Recognition of a bacterial DUF4258 protein by an antibody Fv

The target was a bacterial protein containing a DUF4258 domain. Its binding site combined helices, strands and loops, with exposed hydrophobic side chains beside charges of both signs.

Target sequence: MFVNFRIVYNFNVELEIEFKVKSKLGKLISTTRGYWKIITEIKHPTIKGKQKLVMQALVDSGIIKRSSKDRDVYLYYHKLADKFLCVVTKHENGTGFLITAYFTSRIKEGDIVWTK

Starting Fv: VH: DVQLQESGPSLVKPSQTLSLTCSVTGDSITSGDWSWIRKFPGNRLEYMGYVRSDGGAIYNPSLKSRISITRDTSKNQYYLDLNSVTTEDTATYYCANRSLDYWGQGTLVTVSA VL: DIVLTQSPATLSVTPGNSVSLSCRASQSIEPLVHWYQQKSHESPRLLIKFAMIRESGIPSRFSGSGSGTDFTLSINSVETEDFGMYFCQQRFGDIYTFGGGTKLEIK

Structure prediction before any mutation:
């Protein structure tokens, strides 16, 4: 079920899909409007307005690492001028969900899954 | 689609090893990670661990000294061995994929003298 | 360890009424919460993924919500087929944990 789908009885727009994109690793990554709002307003306000960049990082990161703490968690590092955008996902089957996104100057330790 | 089926004894004596088999059809076990879960009397669920596509295994720390999860890729099966069982290990045992969206039907194992 | 506390332990409801089942985590786990239903003599059935996303084939009367440490499964207009056990599950790390469950039964 990868197509945009509006829930018939849903009176809460926060359950709607904010974005869905196929990542470099072939996983269909999504998040909801409600959770995107939490990321951009509470967890990492510097990501506000950067949705397209987050989606681009999922598609075309130069370095992707697997978390040493959770084998289903992947960190997509997209190089910018003097920093990285790190997009963190949890993969399940052929799909995944956005956990968080943030800017960083450092790449965390973890197994390299992809590198250009 | 993926189907999982547990098999093994329904009765095990205390201090023995509980050994179960999960037969997987509809997918190769080398293409994914595979779990064991158990449900105690009183409806408590416990995630026991999983075997990875590369053959390594990850165990719940509460069971680490007693549990082994292995596989045989030629039979498309994976296994649970739980050593030194007590009556507290009486439970319904399920195999499932790592994502826990495909489950076997479960098999009740009673540990009794 | 992350502890999930489900309440109430038992919820009695007349079919047609709506209910909410609570799951509270000992630390923030959003969005890594799934919900499962288990009826007698059946395997657990995945209802809700990642706190809010309904699994394919699950009736629209089921919905998930919550943030931080507090999560809710809502069933709008309970049907007789909905009675059974409901479990929340955290998915941080390699080893998942389940809540103690809520039994939904006919009043």

Heavy- and light-chain residues carry the prefixes H: and L:, while target residues have none. Numbering runs sequentially along each chain, without an antibody scheme. Nothing was measured in a laboratory: every structure and every effect was computed. Each variant was built on, and compared with, the best design so far, called the current lead.

1. With L:P31V in CDR-L1, the Fv was predicted to bind more weakly. The proline had rested against Y35 and F97, and the valine variant could not be placed reliably. Proline's compact ring and rigid backbone may have suited this aromatic patch.

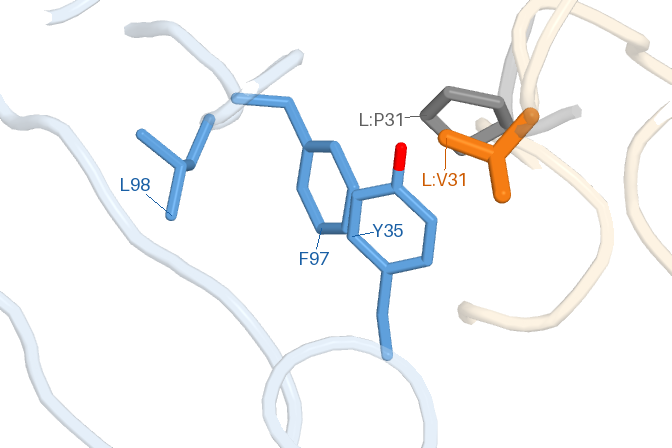
L:P31V near Y35, F97 and L98, with the old side chain gray, the new one orange and target residues blue. Each close-up shows one of several predicted models, with close polar atoms joined by dashes; the discussion ignores those that don't recur across predictions.

2. Pairing H:R52Y in CDR-H2 with L:R91K in CDR-L3 weakened predicted binding. H:R52 had lain against R71 despite their like charges, while L:R91 had formed a salt bridge with E92 and a hydrogen bond from its backbone to K90. No dependable complex emerged, and neither swap could be singled out.

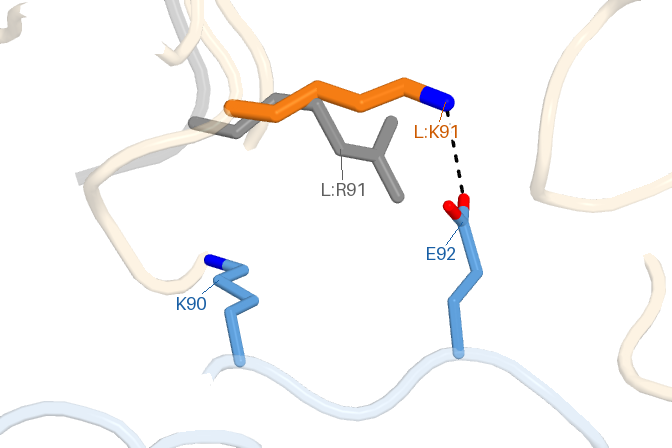
L:R91K beside K90 and E92.

3. The CDR-L3 swap L:D94R was predicted to bind far more weakly. The aspartate had sat close to D70, so reversing its charge looked favorable, yet the binding mode became uncertain. Arginine may have been too long, or been repelled by K69 and R71.

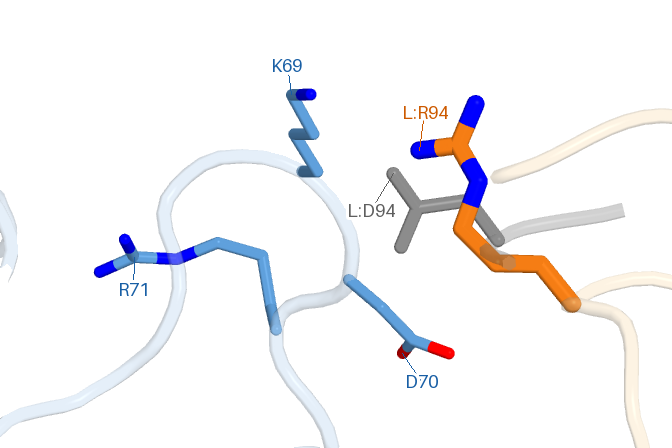
L:D94R with K69, D70 and R71.

4. Predicted binding was much weaker with H:S99N in CDR-H3 and L:G93R in CDR-L3. The serine had hydrogen-bonded to N93, and the glycine backbone to D70. Both replacements added bulk at close contacts, and either could account for the lack of a credible complex.

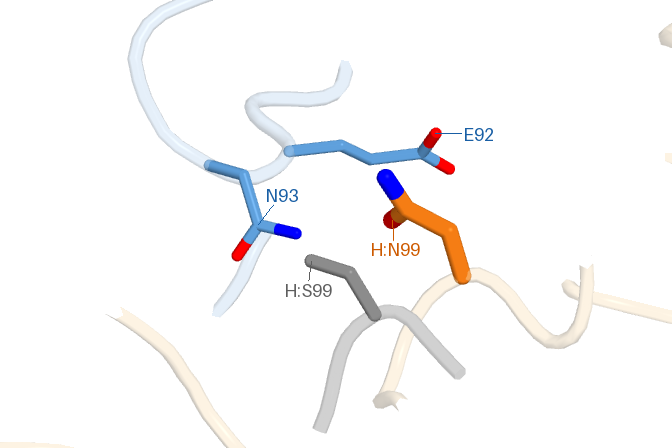
H:S99N next to E92 and N93.

5. A variant carrying L:P31L and, in CDR-L3, L:Y96W was predicted to bind far more weakly. Its position on the target was unresolved. L:Y96 had only grazed D72 and K90, whereas the proline had sat on Y35 and F97. The result echoed variant 1, although the bulkier tryptophan may have contributed.

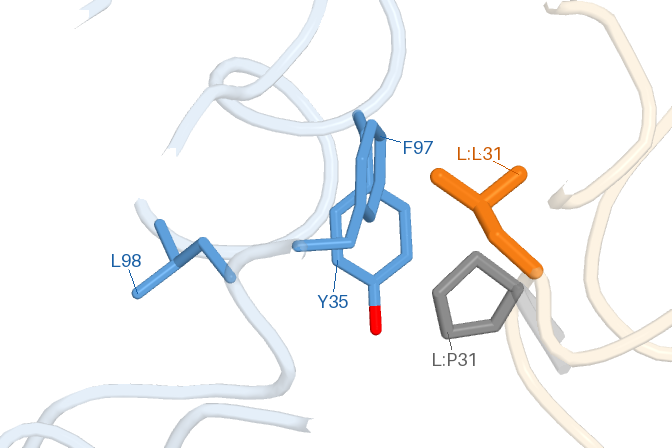
L:P31L near Y35, F97 and L98.

6. Together, H:S99L and the CDR-L3 swap L:F92L left predicted binding about the same, and neither was kept. H:L99 exchanged the hydrogen bond to N93 for packing against E92, while L:L92, like the phenylalanine, merely brushed D70. New contacts with R71, including a salt bridge from H:D33, may have offset the lost bond.

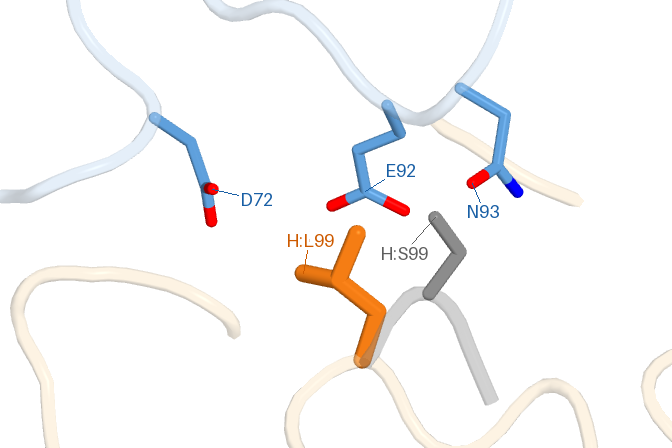
H:S99L among D72, E92 and N93.

7. Combining H:R52S with L:F50L in CDR-L2 gave much weaker predicted binding. The phenylalanine had spanned K90, E92 and F97, and the arginine had leaned on R71. Shrinking both plausibly removed useful contact surface, but no trustworthy structure showed which mattered more.

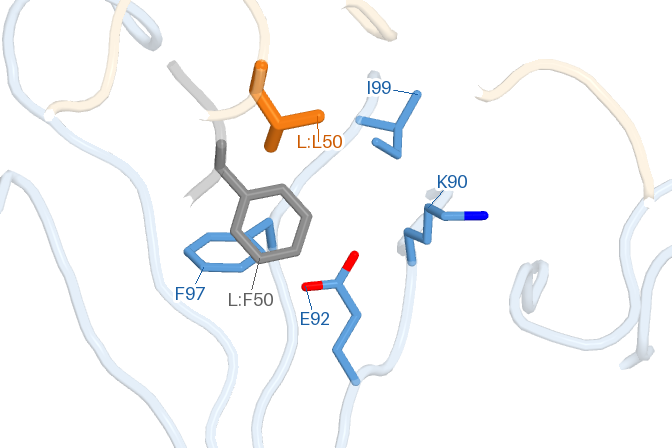
L:F50L facing K90, E92, F97 and I99.

8. The Fv with L:I53T in CDR-L2 and L:R91T was predicted to bind far more weakly. The isoleucine had covered T32 and F97. Threonine offered less hydrophobic surface there, and at L:91 it had no charge to pair with E92. Either loss might explain why no convincing arrangement was found.

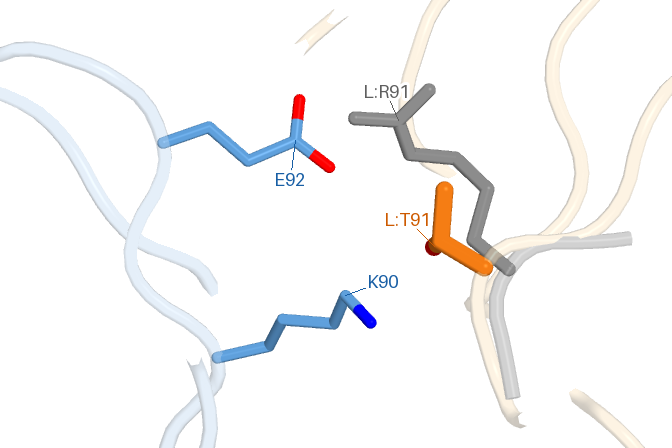
L:R91T near K90 and E92, with the variant laid onto the earlier design's pose.

9. With L:I53L and L:R91K, the Fv was predicted to bind far more tightly, and it became the current lead. Lysine preserved the E92 salt bridge and the backbone bond to K90, while leucine lay against F97. H:S99 gained packing on E92, and L:M52 on G34, suggesting a closer fit. Since L:R91K had also appeared in the weaker variant 2, its effect could not be judged apart from its partner.

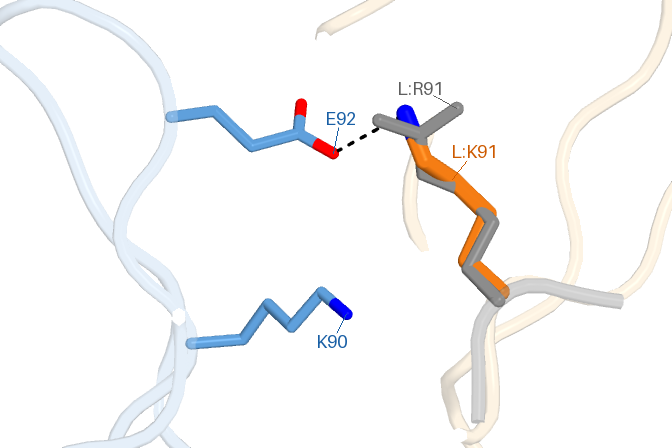
L:R91K alongside K90 and E92.

10. Introducing H:Y50S in CDR-H2 with L:Y96A weakened predicted binding. The tyrosines had made only glancing contacts, with R71 and D72 respectively, and their replacements made no lasting ones. The Fv shifted, gaining contacts with those residues elsewhere but losing the L:K91 salt bridge to E92 and packing on K90 and G34. The rings may have supported the interface indirectly.

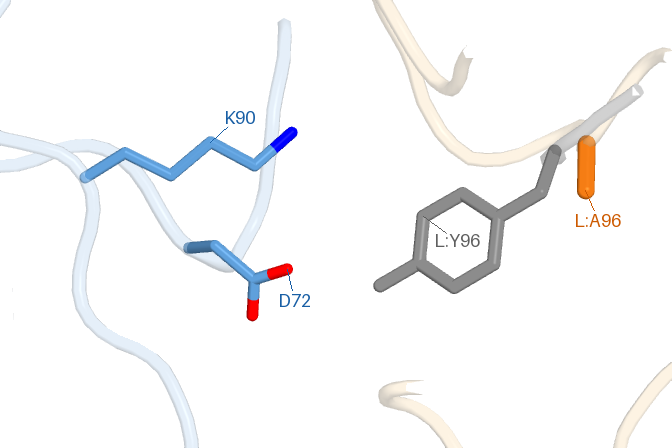
L:Y96A with D72 and K90.

11. The CDR-L1 swap L:E30D was predicted to bind more tightly and joined the current lead. Aspartate retained the glutamate's packing on Y35 and added a salt bridge to K43, while framework residue L:S67 settled against I38. The shorter side chain apparently placed the same charge better.

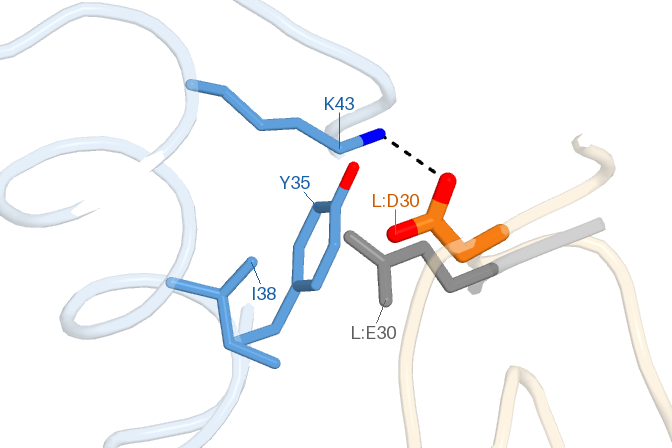
L:E30D near Y35, I38 and K43.

12. Predicted binding was tighter with H:R52K and L:D94N, and both were carried forward. Asparagine removed the negative charge beside D70 and hydrogen-bonded to the R71 backbone. Lysine lay against R71 much as arginine had, and H:D33 gained a salt bridge to that residue, although L:L53 lost a contact with T32. Relief of repulsion at L:94 was a plausible cause, but the swaps were not separated.

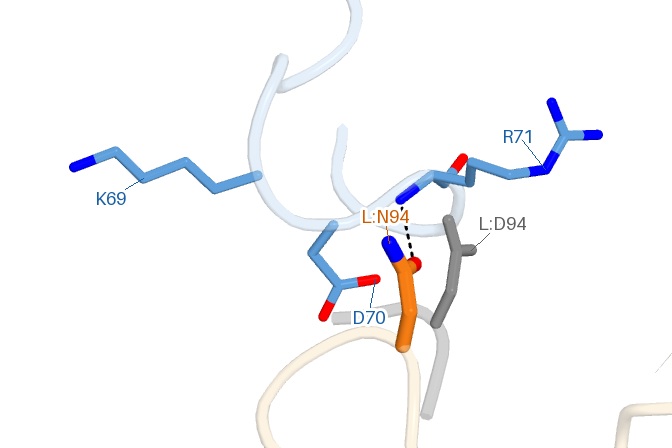
L:D94N beside K69, D70 and R71.

13. The variant bearing H:S99D and the CDR-L1 swap L:L32N was predicted to bind more weakly. Aspartate hydrogen-bonded to the N93 backbone but brought a negative charge against E92, and asparagine largely gave up the leucine's packing on K90 and I99. A new salt bridge from L:K49 to E92 apparently did not compensate.

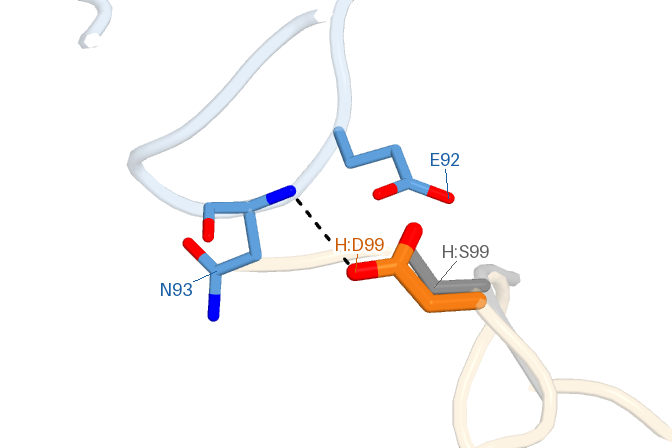
H:S99D next to E92 and N93.

14. Two CDR-H2 swaps, H:K52Y and H:A57T, made little difference to predicted binding and were not retained. Tyrosine removed a positive charge near R71, packed against R71 and D72, and hydrogen-bonded to D72; H:57 stayed clear of the target. As the Fv shifted, H:D54 replaced H:D33 as the salt-bridge partner of R71, and L:D30 lost its backbone bond to K43. Gains and losses seemed to cancel.

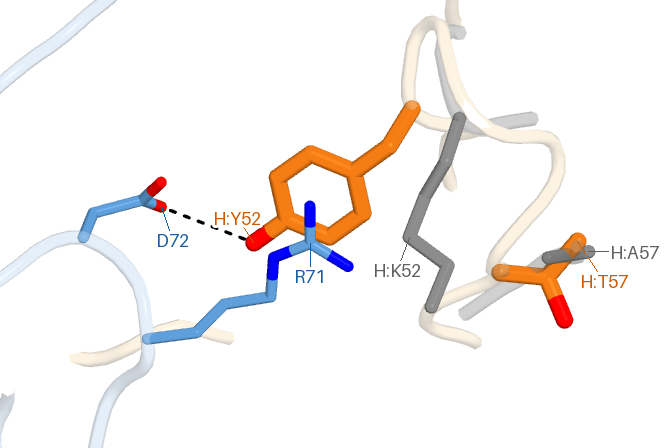
H:K52Y and H:A57T, with R71 and D72 drawn and the old binder laid onto the new pose.

15. On its own, L:G93R was predicted to bind far more weakly. The glycine's backbone bond to D70 disappeared, arginine found no stable partner, and neighboring L:N94 lost its bond to R71. As variant 4 had hinted, this turn probably needed glycine's small size or backbone freedom.

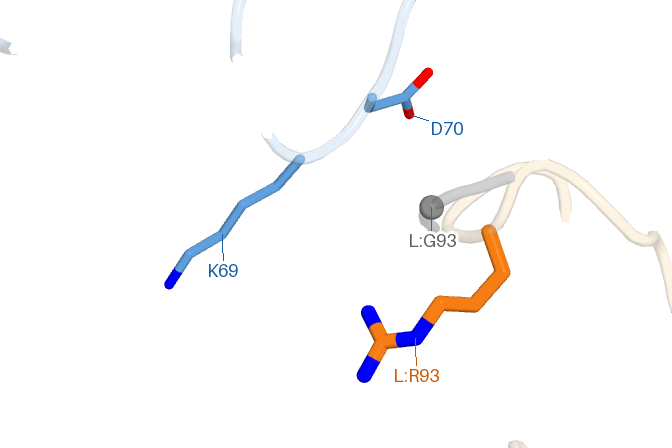
L:G93R near K69 and D70.

16. Weaker binding was predicted for H:A57T combined with H:L100Q in CDR-H3. Neither position held a steady contact before or after, yet the bond from L:N94 to the R71 backbone was lost. Direct contacts did not explain the result.

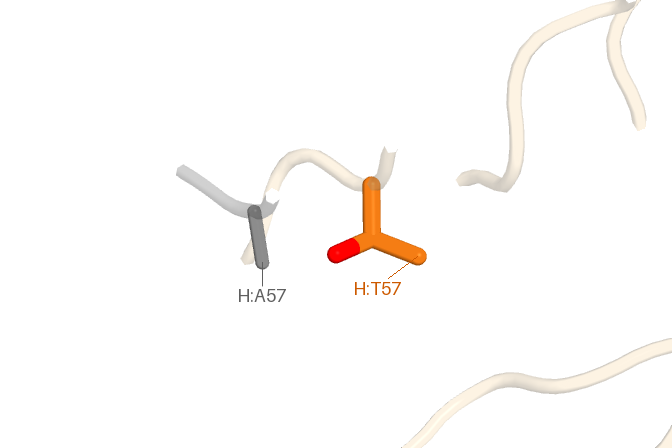
H:A57T, with no target residue close enough to be drawn.

17. The swaps L:K91Y and L:Y96Q led to much weaker predicted binding, with no well-defined complex. Tyrosine could not reproduce the lysine's salt bridge to E92, and glutamine removed a ring bordering D72 and K90. As in variant 8, the lost positive charge was a likely contributor, though it was not tested alone.

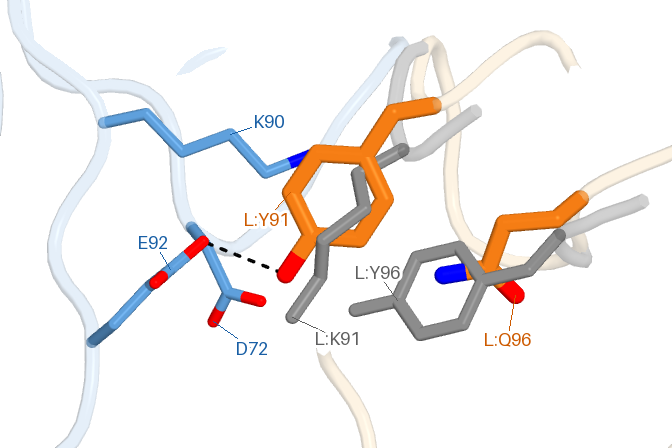
L:K91Y and L:Y96Q with D72, K90 and E92.

18. With L:D30N, the Fv was predicted to bind more weakly. Asparagine packed against Y35 but lacked the aspartate's salt bridge and backbone bond to K43. Packing of L:P31 on I99 and L:S67 on I38 also disappeared. Because the two side chains are nearly the same size, the comparison pointed to charge.

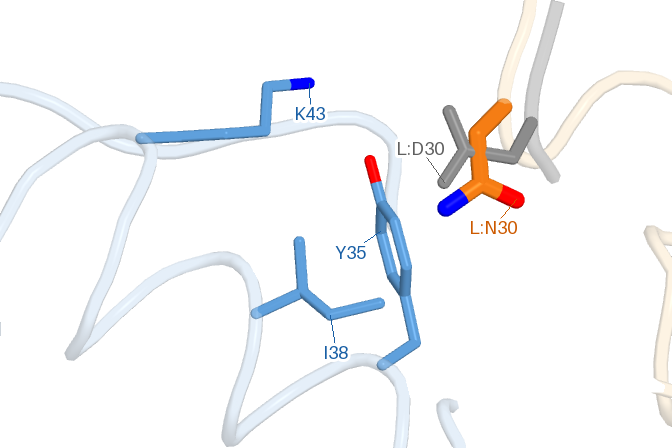
L:D30N near Y35, I38 and K43.

The best design overall was variant 12, carrying H:R52K, L:E30D, L:I53L, L:R91K and L:D94N. Its interface was modelled with confidence, and it was predicted to bind far more tightly than the starting Fv.

Final Fv: VH: DVQLQESGPSLVKPSQTLSLTCSVTGDSITSGDWSWIRKFPGNRLEYMGYVKSDGGAIYNPSLKSRISITRDTSKNQYYLDLNSVTTEDTATYYCANRSLDYWGQGTLVTVSA VL: DIVLTQSPATLSVTPGNSVSLSCRASQSIDPLVHWYQQKSHESPRLLIKFAMLRESGIPSRFSGSGSGTDFTLSINSVETEDFGMYFCQQKFGNIYTFGGGTKLEIK

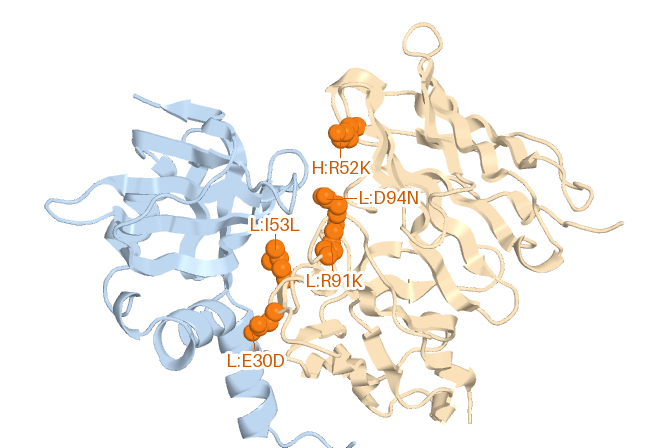
The whole final complex, with the target pale blue, the binder pale orange and side chains that differ from the start as orange spheres.

The predictions favored a light chain that covered Y35, F97, I99 and the stem of K90 with hydrophobic side chains: L:P31, L:L32, L:F50 and L:L53. Around that patch, they favored a short acidic residue at L:30 for K43 and a long basic one at L:91 for E92, which also hydrogen-bonded to L:H34. The D70–D72 loop was best met by glycine at L:93 and neutral asparagine at L:94, with H:D33 and H:R98 pairing with R71 and D72. H:52 and H:99 tolerated some variation.

The clearest things to avoid were arginine at L:93 or L:94, replacing L:P31 and neutralizing L:D30. Paired swaps also cautioned, less conclusively, against removing the charge at L:91, placing an acid against E92, shrinking the hydrophobic residues or making them polar, and trimming the tyrosines at H:50 and L:96.